Nanobody design against the acid stress protein IbaG

The binder covered a patch of helices and loops on IbaG, an acid stress protein from Gammaproteobacteria. This surface combined small and medium-sized nonpolar side chains with exposed aspartates in the loops. All structures and binding effects described here were computed, and none was measured.

Target sequence, possibly a single domain of the protein: MLGFASPCSSQLRTIPRLSNAVVSVNGMGMQVELIEQRLLEHFPSSDVKVNGDGSHFDVRVVSAAFLDLRAVKRQQLVYAAVNDWIKDGSLHAINIKALTPDEAQP

Starting nanobody (VHH): QVQLQESGGGLVQAGGSLRLSCAASGSISSPIVMGWYRQAPGKQRELVAAISPRGRTAYANSVKGRFTISRDNAANTVYLQMNSLKPEDTAVYYCNVGGFPGPPYLDHYWGQGTQVTVSS

Folding the sequences together gives this model.
Amino acid sequence: MLGFASPCSSQLRTIPRLSNAVVSVNGMGMQVELIEQRLLEHFPSSDVKVNGDGSHFDVRVVSAAFLDLRAVKRQQLVYAAVNDWIKDGSLHAINIKALTPDEAQP
Amino acid sequence: QVQLQESGGGLVQAGGSLRLSCAASGSISSPIVMGWYRQAPGKQRELVAAISPRGRTAYANSVKGRFTISRDNAANTVYLQMNSLKPEDTAVYYCNVGGFPGPPYLDHYWGQGTQVTVSS
């Protein structure tokens, strides 16, 4: 939650937050879990893995939705899923690996 | 609106075969990815097979060599031929049409699901 008041400093807690404005204080920015959830909403039943440190994120999405799509189009679809966060600055840098299920196999 | 009509599920003995069909009707203006997903009790829904308008396919490793997806673009129908069925294939199978996030005309559409039960 907002951690700006005292005892004036709030402990970092997330409730399965819930939050709306400037969301978590556990880092003044985007969380891996938020990005994962958003991508799963936009690519149902996909394999999504996100790693990052709050400002730079590596995103891997494996989805049949990418069949017959070239890499640029796949990246555009992933960007579209999080574009609102890019526009407002919550998500600064994102590296995207967008693969079909066959491409993701060893 | 897109409407999906699934058929072909049922009870079958291990080693048997089933063929699932899913006809999509309604306001489909462009070819889109179609496929089958499945969900067993207590597990996440997983891809089984998908096919693009040009015929590119993807399969889960667990079904490669046993299942074959195909489509009839003129009928907007996707088929899943399931051979050499195993008890592990028991699940509700869902037809899916779409596959891209974005504007409403690119929405995902899901069938109600058809039960496939493979007895040992």

Residues are numbered sequentially along each chain, without an antibody numbering scheme. In the starting model, the binder's CDR2 loop gathered around target Asp68, its CDR3 loop reached target Phe43, Pro44, Ala65 and Leu69, and its framework touched target Ser45, Ala64, Pro101, Asp102 and Gln105. Each step made one or two replacements in the working design, the best binder up to that point, and was compared with it.

Step 1. Tyr59Gln replaced a CDR2 tyrosine that only grazed target Asp102 and Gln105. The variant ranked about the same, and the working design was unchanged. Glutamine brushed the same residues just as lightly, so the aromatic ring probably contributed little. Contacts that appeared elsewhere, including binder Ser52 against target Leu67 and a hydrogen bond from binder His108 to the backbone of target His42, brought no net gain.

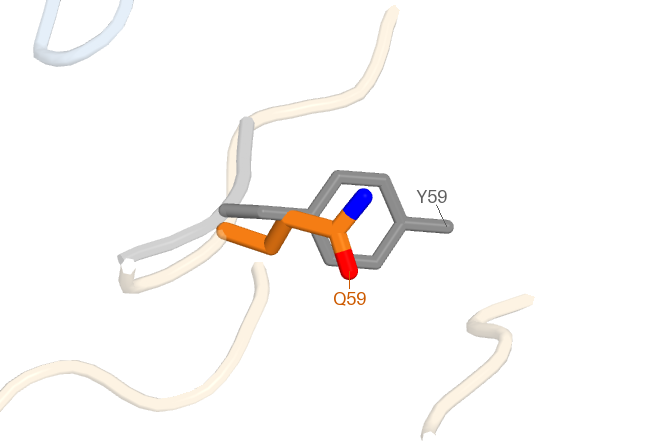
Tyr59Gln, with the old side chain in gray and the new one in orange; target residues are blue in the close-ups, though none is near enough to appear here. These views use one predicted model apiece and draw its polar contacts as dashes; the text follows the consensus of the predictions, so the two can differ.

Step 2. Pro101Trp put a large aromatic residue in CDR3, where the binder's proline had rested against target Phe43. The effect was computed to be neutral, and the proline stayed. Tryptophan found no lasting contact with the target, which suggested that the proline's contact was dispensable and that the added bulk went unused.

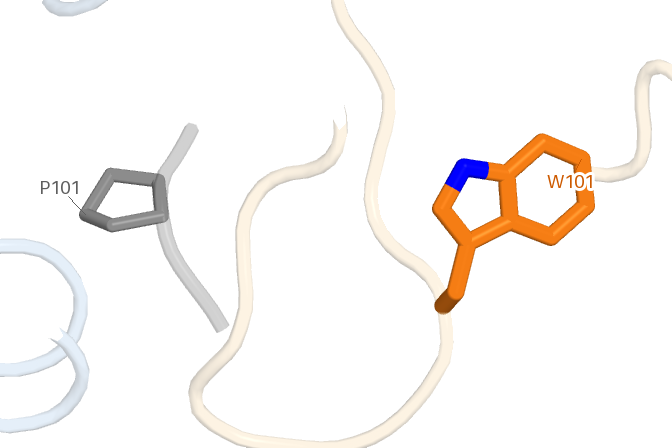
Pro101Trp, with the old binder superimposed on the new pose and no target residue close enough to show.

Step 3. Ala58Leu enlarged a CDR2 side chain that lay against target Leu67 and Pro101. This variant ranked higher and became the working design. Leucine kept those contacts and also reached target Asp102. Nearby, binder Arg54 traded its packing on target Asp68 for a salt bridge, and the Ser52 and His108 contacts seen in step 1 returned. Since those had not helped before, the likelier source of the gain was leucine covering the nonpolar patch more fully, perhaps aided by the salt bridge.

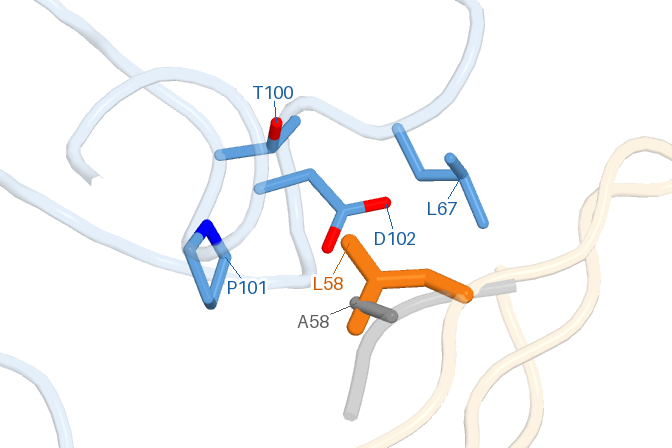
Ala58Leu beside target Leu67, Thr100, Pro101 and Asp102.

Step 4. Gly98Ile added a branched side chain near the start of CDR3, where glycine had made no stable contact with the target. The replacement was computed to be favorable and was carried forward. Isoleucine settled against target Ala65, and the binder shifted its pose. An alanine leaves room for a larger nonpolar partner, so burying this surface was a plausible reason for the gain, although a stiffer loop or the new pose may have contributed.

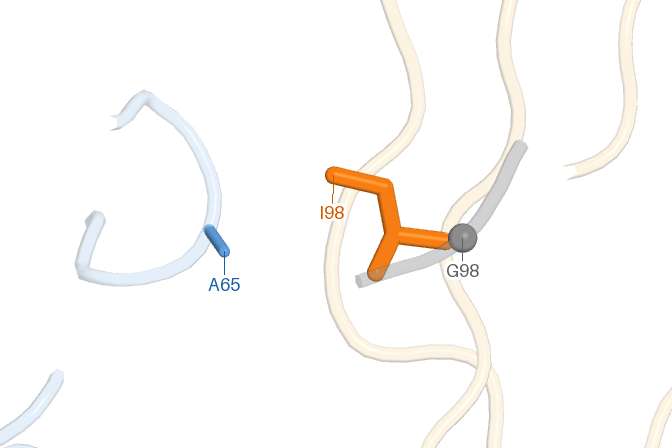
Gly98Ile and target Ala65, with the old binder overlaid on the new pose.

Step 5. His108Trp changed a CDR3 histidine that hydrogen-bonded to the backbone of target His42 and lay against target Pro44. The tryptophan version ranked higher and took over as the working design. It preserved both interactions and extended its packing to target Phe43 and Ala65. Like histidine, tryptophan has a ring NH that can donate a hydrogen bond, and its broader face probably suited the nonpolar surface around that bond.

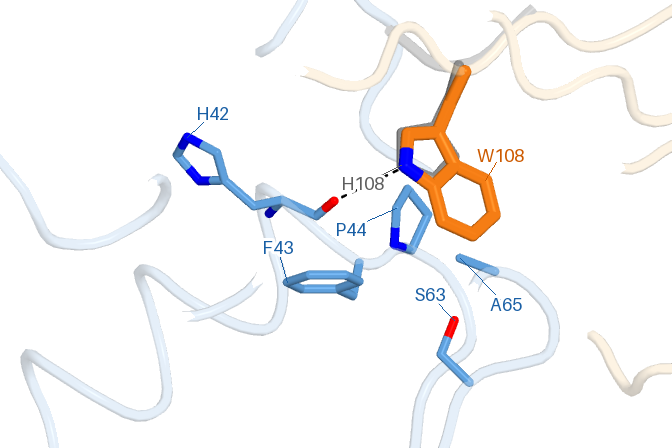
His108Trp among target His42, Phe43, Pro44, Ser63 and Ala65.

Step 6. Arg54Lys in CDR2 and Tyr109Lys in CDR3 were made together. The arginine had formed a salt bridge with target Asp68, while the tyrosine had no persistent target contact. The pair ranked far lower and was dropped. Lys54 hardly reached Asp68, Lys109 did not engage the target, and the pose moved. Binder Leu47 came away from target Ala64 and Pro101, and binder Asn61 lost its hydrogen bond to target Gln105. New contacts from binder Val33, Ile98 and Phe100 evidently did not compensate. Because the replacements came together, the loss could not be assigned to either.

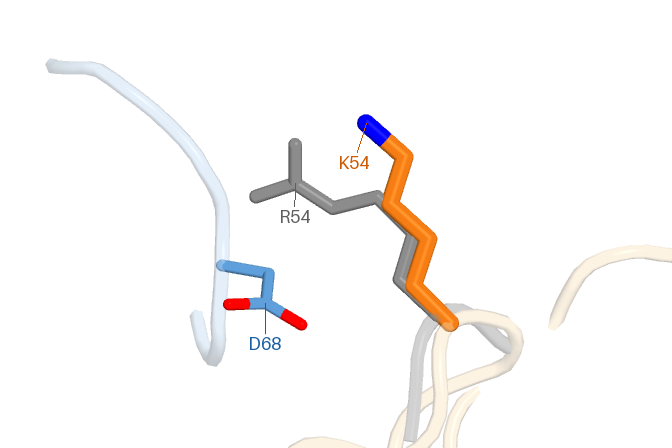
Arg54Lys and target Asp68, with the old binder superimposed on the new pose.

Step 7. Arg54Met, made alone, removed the charge from the binder residue that paired with target Asp68. The ranking hardly moved, and arginine was retained. Methionine only skimmed Asp68, so this salt bridge appeared expendable, perhaps because binder Ser52 and Arg56 also served that aspartate. Loss of the bridge was therefore unlikely to explain step 6 by itself. Tyr109Lys may have mattered there, but it was never tested alone.

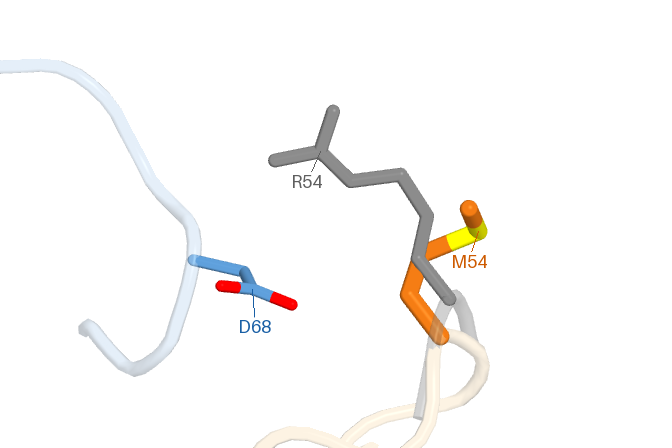
Arg54Met next to target Asp68.

Step 8. Trp108Lys replaced the CDR3 ring that bonded to the backbone of target His42 and covered target Phe43, Pro44 and Ala65. It was computed to be strongly unfavorable, and tryptophan was kept. Lysine held no stable target contact. The pose shifted, with the same losses at binder Leu47 and Asn61 as in step 6. A flexible, charged chain probably could not stand in for a flat ring on this surface, consistent with the order of tryptophan over histidine in step 5.

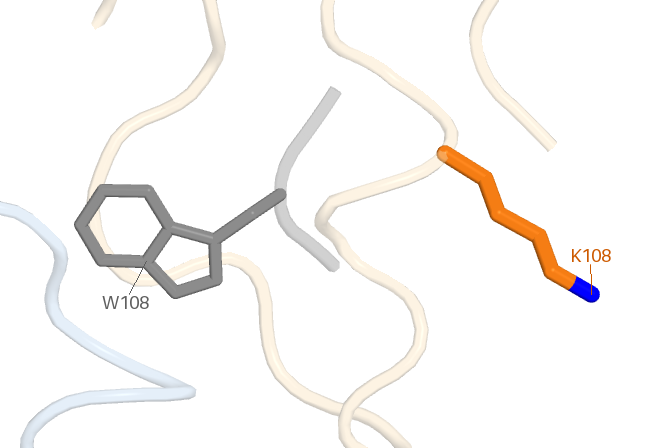
Trp108Lys, with the old binder overlaid on the new pose and no target residue within drawing distance.

Step 9. Pro103Gly exchanged a rigid CDR3 residue that had no lasting target contact for the most flexible one. The glycine variant ranked higher and became the working design. Glycine made no steady contact either, although binder Tyr105 now lay against target His42. The contacts did not clearly explain the gain; a freer backbone may have let the loop settle more comfortably.

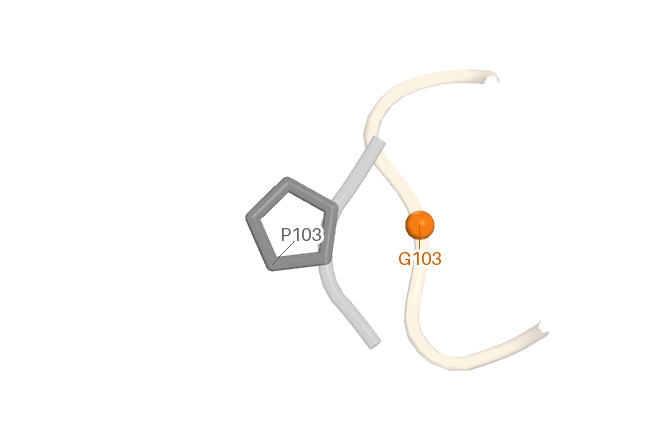
Pro103Gly, with the old binder superimposed on the new pose and no target residue near enough to draw.

Step 10. Val33Ile slightly lengthened a CDR1 side chain that brushed target Ala64 and Leu67. The two designs ranked about level, so valine remained. Isoleucine did pack against target Ala65, but binder Ile98 and Trp108 already covered that residue, and further contact may have had little to add.

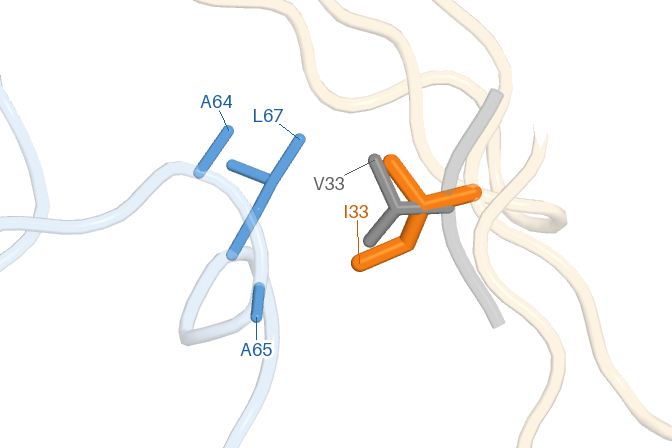
Val33Ile near target Ala64, Ala65 and Leu67.

Step 11. Ile98Gln put a polar side chain in place of the CDR3 isoleucine resting on target Ala65. The result ranked much lower and was discarded. Glutamine still lay against Ala65, while binder Phe100 gained contact with target Leu77 and binder Tyr105 left target His42. Alanine's methyl group offers an amide no hydrogen bond, so the likely cost was burying a polar group without a partner. Together with step 4, this suggested that the position needed nonpolar character as well as reach.

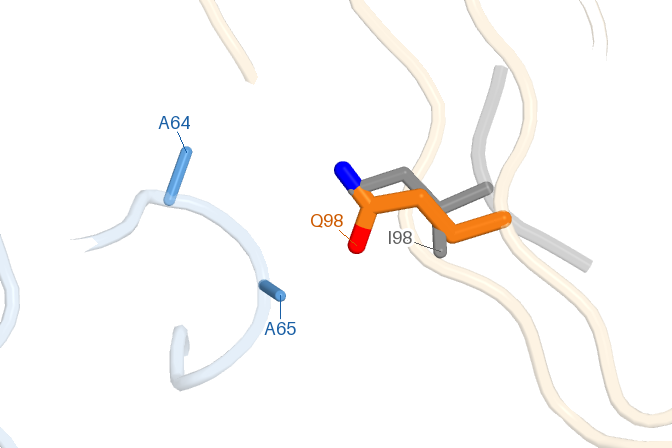
Ile98Gln beside target Ala64 and Ala65.

Step 12. Phe100Leu and Pro104Asn were introduced together in CDR3. By this stage the phenylalanine had no stable target contact, and the proline only grazed target Leu77 and Ala80. The combination was computed to be favorable, and both replacements entered the working design. Asn104 hydrogen-bonded to target Lys73 and packed against target Gln76, Leu100 lightly touched Lys73 and Leu77, and binder Tyr105 lost contact with target His42. An amide suits this polar side of the target helix and may have supplied the gain, but neither replacement was tested separately.

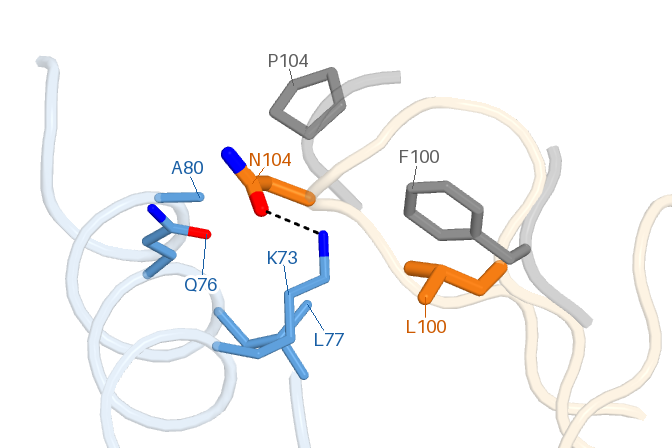
Pro104Asn and Phe100Leu with target Lys73, Gln76, Leu77 and Ala80.

Step 13. Tyr105Leu replaced a CDR3 tyrosine in marginal contact with target Leu77. No real change in rank followed, and tyrosine stayed. Leucine packed against target Ala80, but a backbone hydrogen bond that binder Gly103 had by then formed with target Lys73 disappeared. The gain and the loss may have canceled.

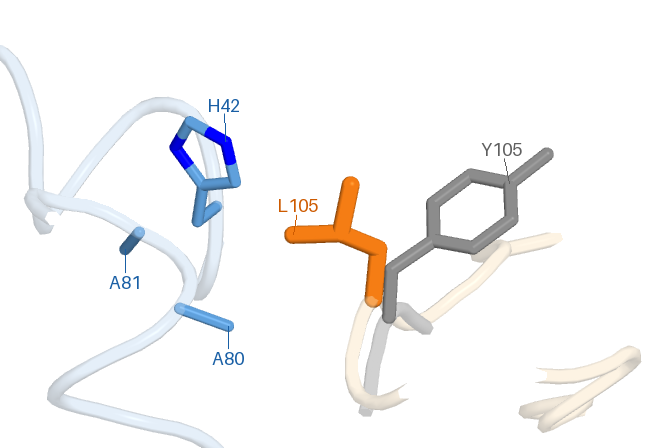
Tyr105Leu near target His42, Ala80 and Ala81.

Step 14. Pro101Gly returned to the CDR3 proline, which no longer had a steady target contact. This replacement was computed to be neutral and was not adopted. Glycine also stayed clear of the target. Binder Tyr105 regained target His42, while binder Gly103 lost its bond to target Lys73. The benefit of glycine in step 9 thus seemed specific to that position.

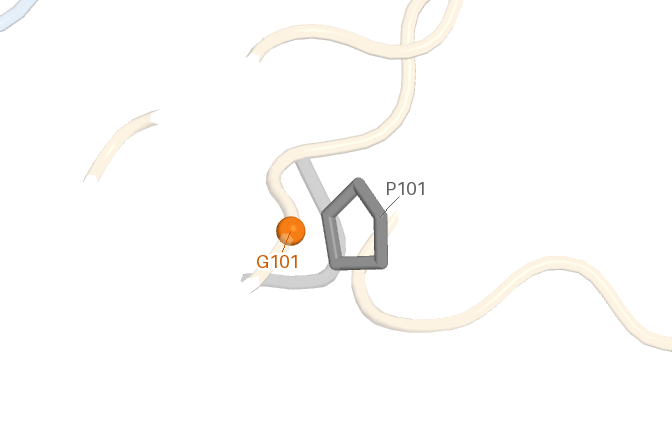
Pro101Gly, with no target residue close enough to show.

Step 15. Ile32Leu moved the branch point of a CDR1 side chain that just reached target Ala65. The variant ranked alongside the working design, which kept isoleucine. Leucine lay against target Leu69, a compatible nonpolar pairing that was perhaps too peripheral to matter.

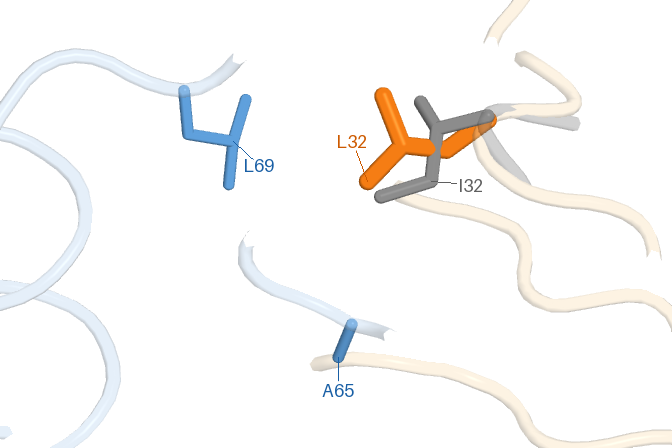
Ile32Leu near target Ala65 and Leu69.

Step 16. Ser29Asp placed a negative charge in CDR1, where serine made no lasting contact with the target. The ranking was essentially unchanged, and serine was kept. Aspartate found no target partner either, presumably because the position lay outside the interface.

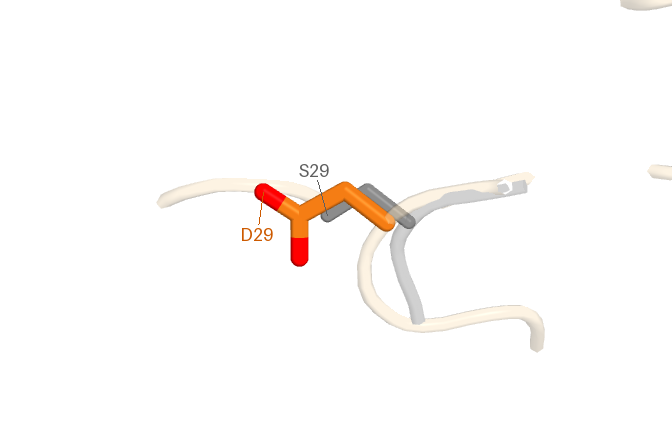
Ser29Asp, with no target residue within drawing distance.

The best design overall was the one from step 12, carrying Ala58Leu, Gly98Ile, Phe100Leu, Pro103Gly, Pro104Asn and His108Trp. It ranked far higher than the starting nanobody, and its interface was predicted with confidence.

Final sequence: QVQLQESGGGLVQAGGSLRLSCAASGSISSPIVMGWYRQAPGKQRELVAAISPRGRTLYANSVKGRFTISRDNAANTVYLQMNSLKPEDTAVYYCNVIGLPGGNYLDWYWGQGTQVTVSS

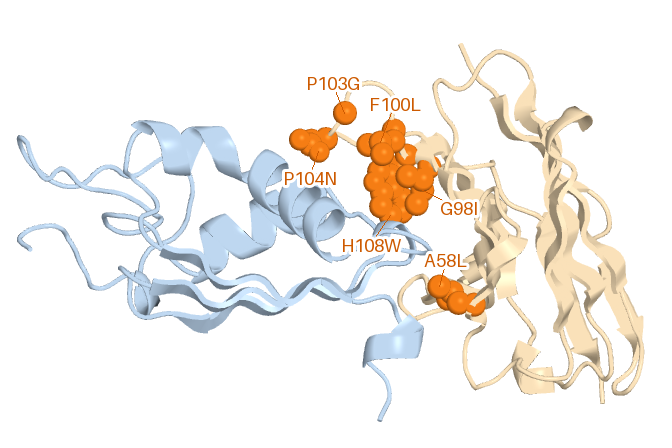
The whole final complex, with the target in pale blue, the binder in pale orange and the side chains that differ from the start as orange spheres.

Against IbaG, the predictions favored nonpolar coverage of target Phe43, Pro44, Ala65, Leu67 and Pro101. The clearest preferences were for tryptophan at binder position 108, which combined broad packing with a hydrogen bond to the target's His42 backbone, isoleucine at 98 over target Ala65, and leucine at 58 against target Leu67 and Pro101. They also favored glycine at binder position 103 and, as a pair, leucine at 100 with asparagine at 104 facing target Lys73 and Gln76.

Other modelled contacts persisted without being tested. Binder Ser52 and Arg56 held target Asp68, binder Lys64 paired with target Asp102, and binder Leu106 lay on target Phe43 and Leu77. In the framework, Leu47 covered target Ala64 and Pro101, while Tyr37 and Trp110 met target Ser45.

The predictions argued against glutamine at binder position 98, lysine at 108, and lysines at 54 and 109 together. They were indifferent to methionine at 54 and to the replacements tried at 29, 32, 33, 59, 101 and 105. An added contact alone was often not enough, and the predicted gains mostly came where the new side chain matched the chemistry of the surface beneath it.